Q: The target is a transcription elongation factor from Nitrososphaerota, or possibly one domain of it, and the binder is a nanobody.

Target: MGRKRRKVIKVTRRKLPKVFSCPQCGMASIRVLINSEEPSKVVCGSCGLTWEKANVSKRKEAIDLYNEFVDEFMSRRG

Starting nanobody: QVQLQESGGGLVQAGGSLRVSCAASGRTASRYVAAWFRQAPGKEREFLAAMDRFGGTEYGDSVRGRFTISRDYAKNSVDLQLDGLRPEDTAVYYCAADGGFFPSESEEEYYYWGQGTQVTVSS

Folding the sequences together gives this model.
């Protein structure tokens, strides 16, 4: 009687950290740093891709800044 | 953290050439969009040229064909070669940089600025 399949990471009471994929290298290594008095940053820890945006509200959420970063990166196609 | 310092300004005769340079400290200049602007007394700041972080270039209509933007990776600088200079090119030349991917002609899109270098073209 063995248990071999684990499909689901058990989450107890902690919020899972947000995991953001790098649009350049595909690794889940994106860090988002929100700053209101200096440029906020989006940085890939694997390939080094760096993006900065000044004047970001301290109320801005990481996912929203990440989406702006991806939108600008993807605009290269278009 | 990026600090920009312009150099290479000065006095030059009409028809002459001058090279202005923008040295970036702290990080490789190629990680930033770089742009050159100028401002003559009593006029609005004017977009001259920009280089995106992938080597793409853009020029203002008034300087197209006369000015050339380039990166010097060894010196970590972005240079603007000014050829065919005229007295109306007299201005303070400013270097700007931004952490996005693509340039803008609008000065308000740039976070980092140098102090400027004076270029004076005499008749």
């Amino acid at each position: 009687m063995g248990r071999k399949r684990r499909k689901v990471i058990k989450v107890t009471r902690r919020k899972l950290p947000k995991v953001f994929s790098c649009p350049q290298c595909g690794m889940a290594s994106i860090r988002v740093l929100i700053n209101s008095e200096e440029p906020s940053k989006v940085v890939c820890g694997s390939c080094g891709l760096t993006w900065e945006k000044a004047n970001v509200s301290k109320r801005k959420e990481a996912i929203d800044l990440y989406n702006e970063f991806v939108d600008e990166f993807m605009s290269r196609r278009g | 953290q990026v600090q920009l310092q312009e150099s290479g300004g000065g006095l030059v005769q009409a028809g002459g050439s001058l090279r202005v340079s923008c040295a970036a400290s702290g990080r490789t200049a190629s990680r930033y969009v770089a742009a050159w602007f100028r401002q003559a007394p009593g006029k609005e700041r004017e977009f001259l040229a920009a280089m995106d972080r992938f080597g793409g270039t853009e020029y203002g209509d008034s300087v197209r064909g006369r000015f050339t933007i380039s990166r010097d990776y060894a010196k970590n600088s972005v240079d603007l070669q000014l050829d065919g200079l005229r007295p109306e090119d007299t201005a303070v030349y400013y270097c700007a940089a931004d952490g996005g991917f693509f340039p803008s002609e609008s000065e308000e899109e740039y976070y980092y600025w140098g102090q400027g270098t004076q270029v004076t073209v005499s008749s």

How does the starting design sit?

A: All structures and binding outcomes here are computed predictions, not measurements. Numbering runs sequentially along each chain, with no antibody scheme.

In the binder's CDR3 loop, F101 rests against target L49, W51, F69, E72 and F73, and its backbone hydrogen-bonds to E72. Binder F102 lies against target E72 and R76, and F54 in CDR2 also meets that arginine. Along a target strand, binder G99 pairs backbone to backbone with E52, which also hydrogen-bonds to binder Y32 and Y112. Binder R53 bonds to the backbone of target T50, binder Y111 covers target P39 and A54, and binder Q1 bonds to target E38.

Q: Binder R27 sits near the like-charged target K41, F54 meets target R76, and F101 covers the hydrophobic patch around target W51. Is R27Q/F54I/F101V likely to make the binder stickier?

A: No, likely far less sticky, with no reliable placement on the target. Valine may be too small for the patch, but the three swaps share the result.

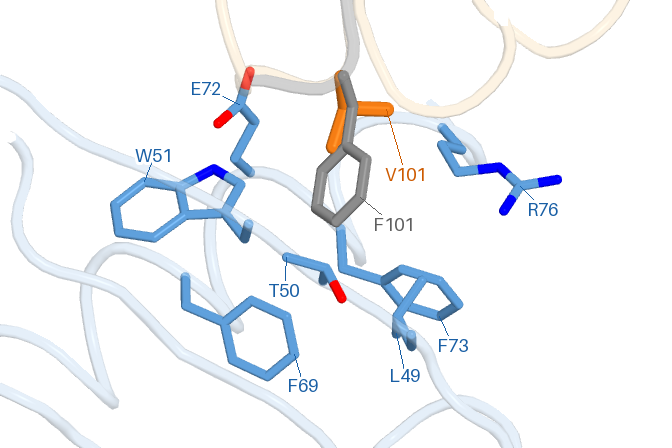
F101V overlaid on the starting pose near target W51, F69 and F73, with the old side chain gray, the new one orange and target residues blue. These views use one predicted model apiece and draw its polar contacts as dashes; some don't hold up in repeat predictions, and the text doesn't count them.

Q: Binder G99 makes the backbone bond to target E52. Is G99I likely to hurt the interaction?

A: Yes, it likely hurts badly, and no dependable pose emerges. Backbone pairing brings the chains close, so there may be no room for a branched side chain.

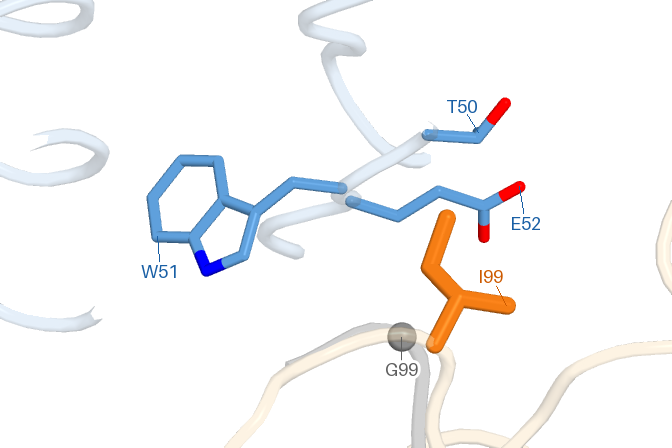
G99I overlaid on the starting pose beside target T50, W51 and E52.

Q: At that same contact with target E52, does G99H weaken binding?

A: Yes, predicted binding falls sharply and the docking becomes uncertain. Histidine is chemically quite unlike isoleucine, which suggests that glycine's small size or backbone freedom is what matters.

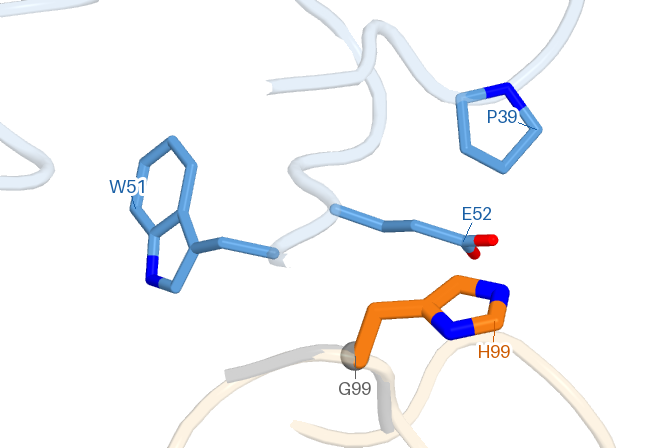
G99H overlaid on the starting pose beside target P39, W51 and E52.

Q: Binder G99 and Y112 both bond to target E52, while G100 grazes target W51, E52 and E72. Would G99W/G100W/Y112R be a gain or a loss?

A: A large predicted loss, without a settled pose. Two tryptophans probably crowd the loop, and replacing G99 could be enough by itself.

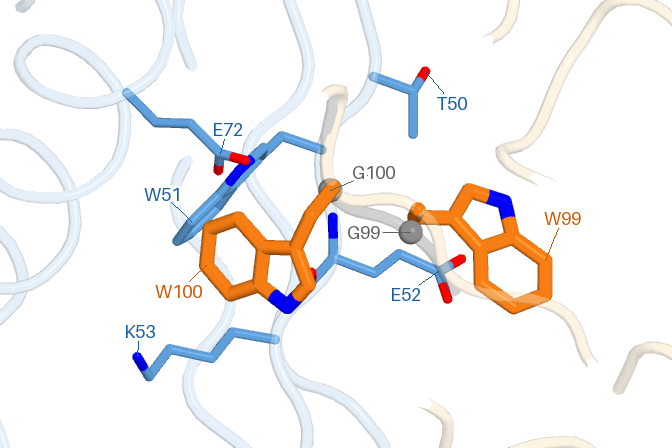
G99W and G100W overlaid on the starting pose near target W51, E52 and E72.

Q: Binder R31, in CDR1, only brushes target G48 and T50. If R31S were the only difference from the incumbent, the best design so far, would binding remain the same?

A: No, it is expected to decrease greatly, and the binder has no clear placement. The arginine's faint contacts don't explain so large an effect.

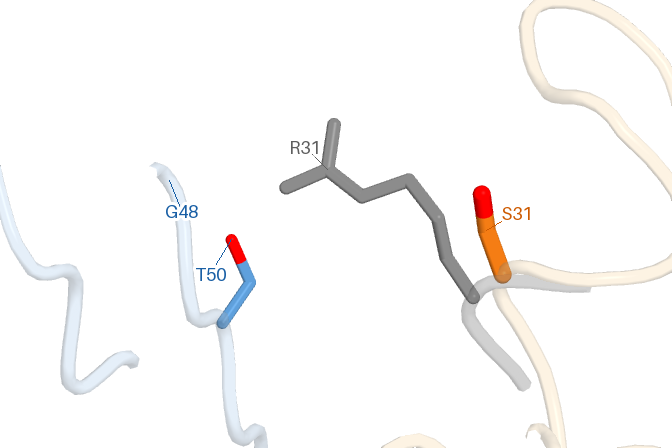
R31S overlaid on the starting pose beside target G48 and T50.

Q: Binder G99, G100 and F101 run from target E52 to the hydrophobic patch. Is G99N/G100S/F101M likely to make the binder stickier?

A: No, likely much less sticky, with no trustworthy contacts to read. Asparagine may disturb the backbone pairing, and flexible methionine may be a poor substitute for a flat ring. Their effects can't be separated.

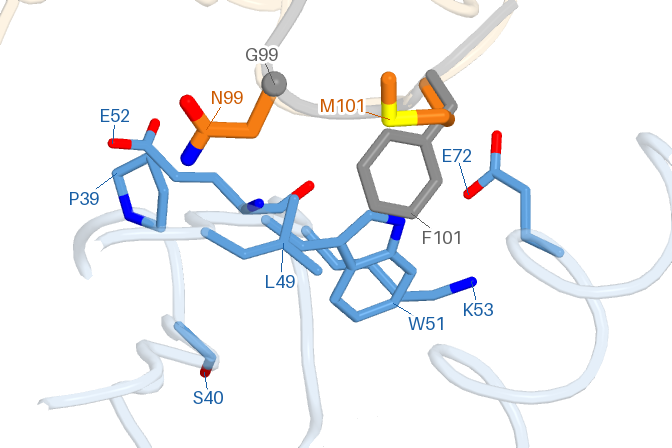
G99N and F101M overlaid on the starting pose near target L49, W51, E52 and E72.

Q: Binder R53 bonds to the backbone of target T50, F54 leans on target R76, and Y112 bonds to target E52. Is R53S/F54E/Y112W likely to hurt?

A: Yes, it likely hurts severely, leaving the pose unresolved. Serine probably can't reach as arginine does, and tryptophan lacks tyrosine's hydroxyl. Any attraction between the new glutamate and target R76 appears insufficient.

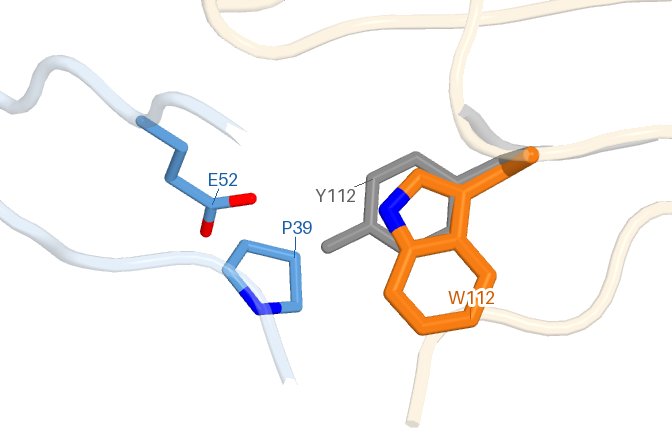
Y112W overlaid on the starting pose beside target P39 and E52.

Q: Binder R53 holds target T50, F101 sits on the patch, and F102 lies against target E72 and R76. Does R53Y/F101K/F102Q weaken binding?

A: Yes, greatly in the prediction, and no convincing complex forms. Burying a lysine's charge among hydrophobic residues is a plausible cost, though the other swaps may contribute.

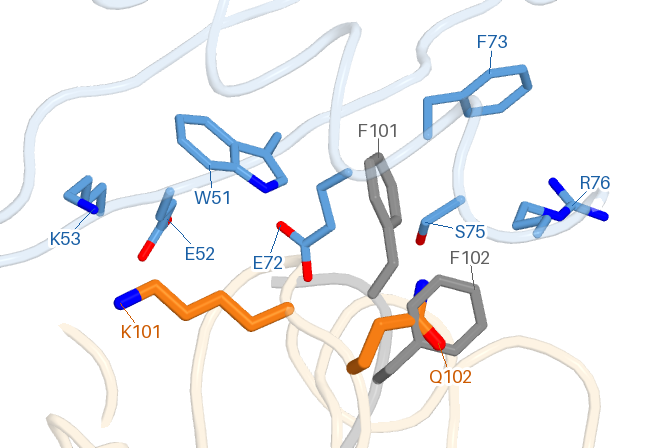
F101K and F102Q overlaid on the starting pose near target W51, E72, F73 and R76.

Q: Binder G100 skims target W51, E52 and E72, F101 occupies the patch, and Y111 covers target P39 and A54. Would G100L/F101Y/Y111L be a gain or a loss?

A: A heavy predicted loss, with the placement uncertain. Leucine at 100 may crowd the interface, a hydroxyl at 101 may suit the patch poorly, or the ring at 111 may be missed.

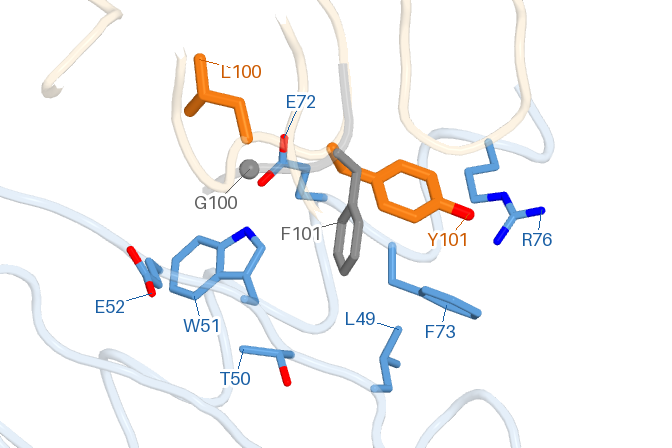
G100L and F101Y overlaid on the starting pose near target L49, W51, E72 and F73.

Q: If Y111F, at that contact with target P39 and A54, were the only difference from the incumbent, would binding remain the same?

A: No, it is predicted to decrease, though less drastically than in the earlier variants, and the pose is unreliable. Only the hydroxyl is removed, so it seems to matter, although no hydrogen bond to the target accounts for that.

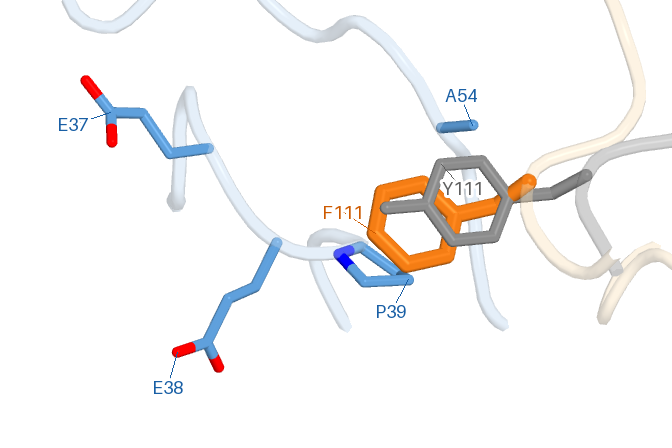
Y111F beside target E37, E38, P39 and A54.

Q: Binder F102 rests against target E72 and R76. Is F102R likely to make the binder stickier?

A: Yes, likely stickier, and this variant becomes the incumbent. The arginine makes only light contact with target E72, S75 and R76, so packing doesn't explain the gain. A long, charged side chain may suit this polar edge, perhaps drawn to E72 despite the nearby R76.

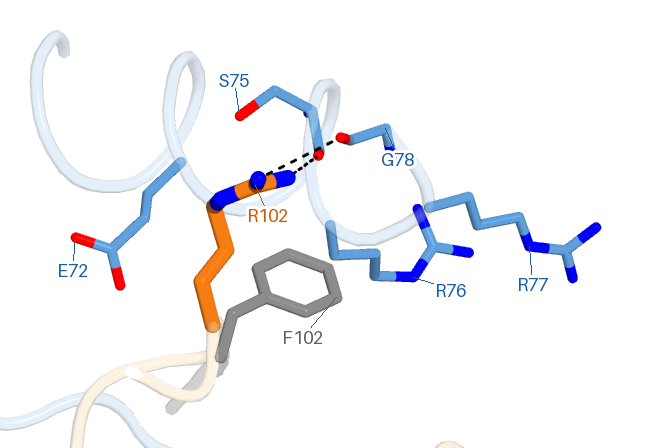
F102R beside target E72, S75 and R76.

Q: With R102 carried forward, is F101K, on the patch around target W51, F69 and F73, likely to hurt the interaction?

A: Yes, it likely hurts a great deal, and no credible pose remains. This time the swap stands alone, supporting the inference that the patch favors a hydrophobic ring over a charge.

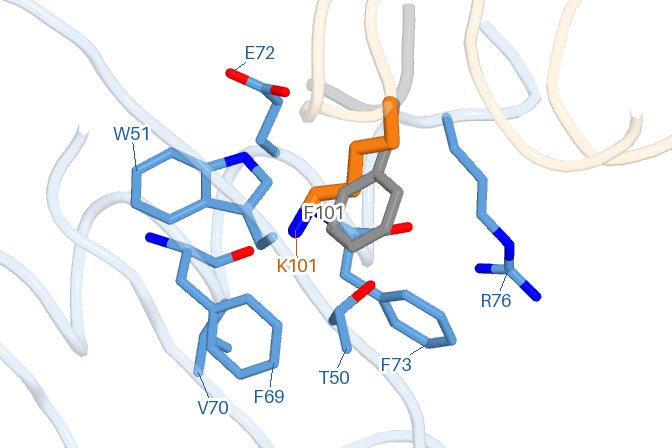
F101K overlaid on the earlier design's pose near target W51, F69, E72 and F73.

Q: Binder Y32 lies against and bonds to target E52, G100 grazes the same strand, and Y111 meets target P39 and A54. Does Y32K/G100I/Y111I weaken binding?

A: Yes, modelled binding is far weaker, with no firm placement. Lysine could in principle pair with target E52, but losing both tyrosines and adding bulk at 100 probably outweighs any benefit.

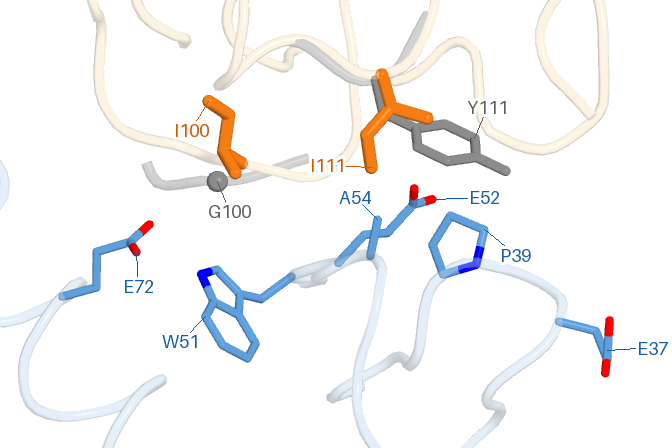
G100I and Y111I overlaid on the earlier design's pose near target P39, W51, E52 and A54.

Q: Binder F54 leans on target R76. Would F54W be a gain or a loss?

A: A predicted gain, so W54 joins R102 in the incumbent. The tryptophan keeps the contact with target R76 and also reaches F73. Its broader ring probably offers more surface to the arginine and the rim of the hydrophobic patch.

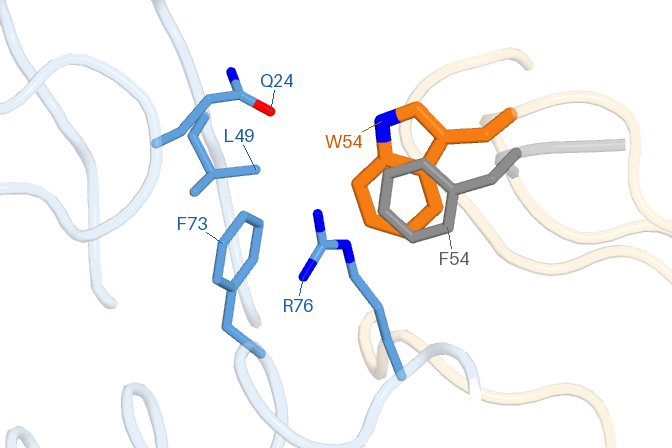
F54W beside target Q24, L49, F73 and R76.

Q: Binder G100 brushes target W51, E52 and E72, while binder P103 and E109 have no lasting target contact. If G100A/P103I/E109D were the only difference from the incumbent, would binding remain the same?

A: No, it is expected to increase, and all three swaps are carried forward. A100 brushes the same residues, and I103 and D109 still make no consistent contact, so the interface offers no clear explanation. CDR3 may hold its shape better, but no single swap can take the credit.

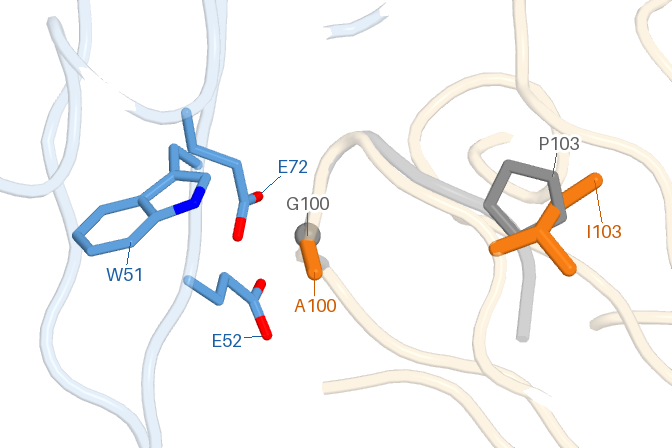
G100A and P103I with target W51, E52 and E72.

Q: Binder Y32 and Y112 bond to target E52, and R53 to the backbone of target T50. Is Y32N/R53Q/Y112N likely to make the binder stickier?

A: No, likely far less sticky than the incumbent, with the docking in doubt. These amides can form hydrogen bonds, but they may be too short to reach the same partners.

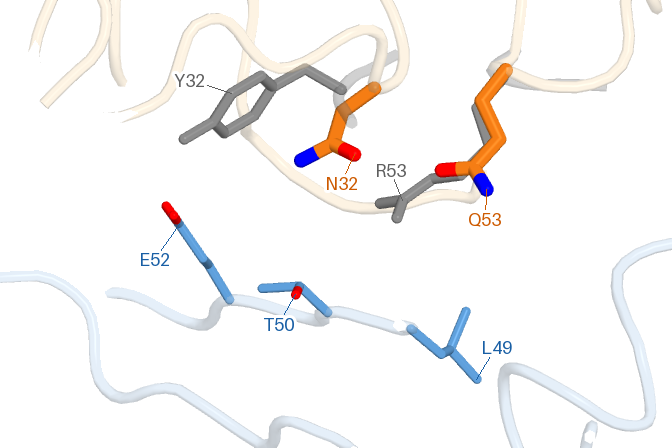
Y32N and R53Q overlaid on the earlier design's pose near target L49, T50 and E52.

Q: Binder R53 and Y112 bond to target T50 and E52 respectively, and A100 skims target W51, E52 and E72. Is R53H/A100V/Y112F likely to hurt?

A: Yes, it likely hurts badly, and no dependable complex appears. Phenylalanine lacks the hydroxyl for target E52, histidine may fall short of target T50, and valine may crowd the loop. Any of these could be responsible.

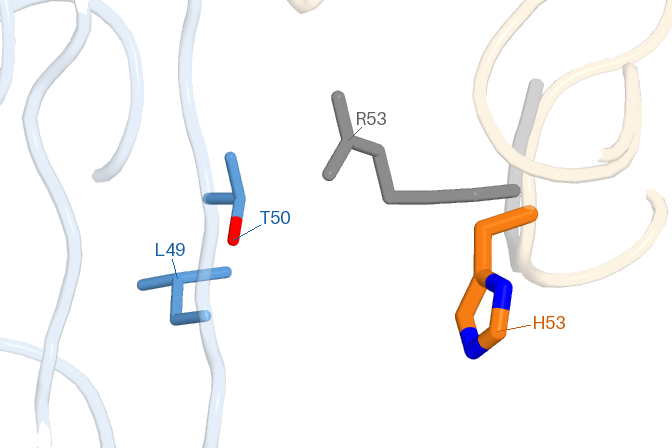
R53H overlaid on the earlier design's pose beside target L49 and T50.

Q: Which design comes out best overall?

A: The one carrying F54W/G100A/F102R/P103I/E109D: QVQLQESGGGLVQAGGSLRVSCAASGRTASRYVAAWFRQAPGKEREFLAAMDRWGGTEYGDSVRGRFTISRDYAKNSVDLQLDGLRPEDTAVYYCAADGAFRISESEEDYYYWGQGTQVTVSS

It is predicted to bind far better than the start, with a confidently modelled interface. The hydrogen bonds to target T50, E52 and E72 persist, as does the packing of binder F101 and Y111. In this model binder R102 rests against target E72 and R76. Binder W54 lies against target R76 alone, so its reach to F73 is less certain.

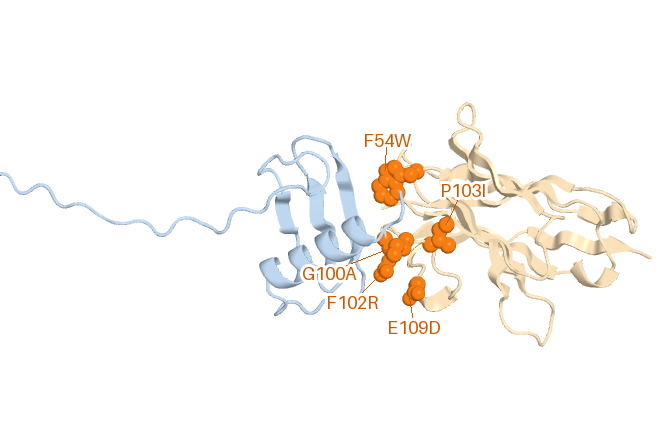
The whole final complex, with the target pale blue, the binder pale orange and side chains that differ from the start as orange spheres.

Q: What does this target want from a binder?

A: The predictions favor phenylalanine at binder position 101, on the patch formed by target L49, W51, F69 and F73, and glycine at 99 for backbone pairing with target E52. Around target E72 and R76, they prefer arginine at 102 and tryptophan at 54 over phenylalanine. They also favor keeping binder Y111, hydroxyl included, and R31, despite its faint contacts.

On the weaker evidence of combined swaps, they favor a very small residue at 100, with alanine accompanied by I103 and D109, and long hydrogen-bond donors at binder Y32, R53 and Y112. They disfavor a side chain at 99 or a lysine at 101, and probably also bulk at 100 or shorter donors facing the target strand.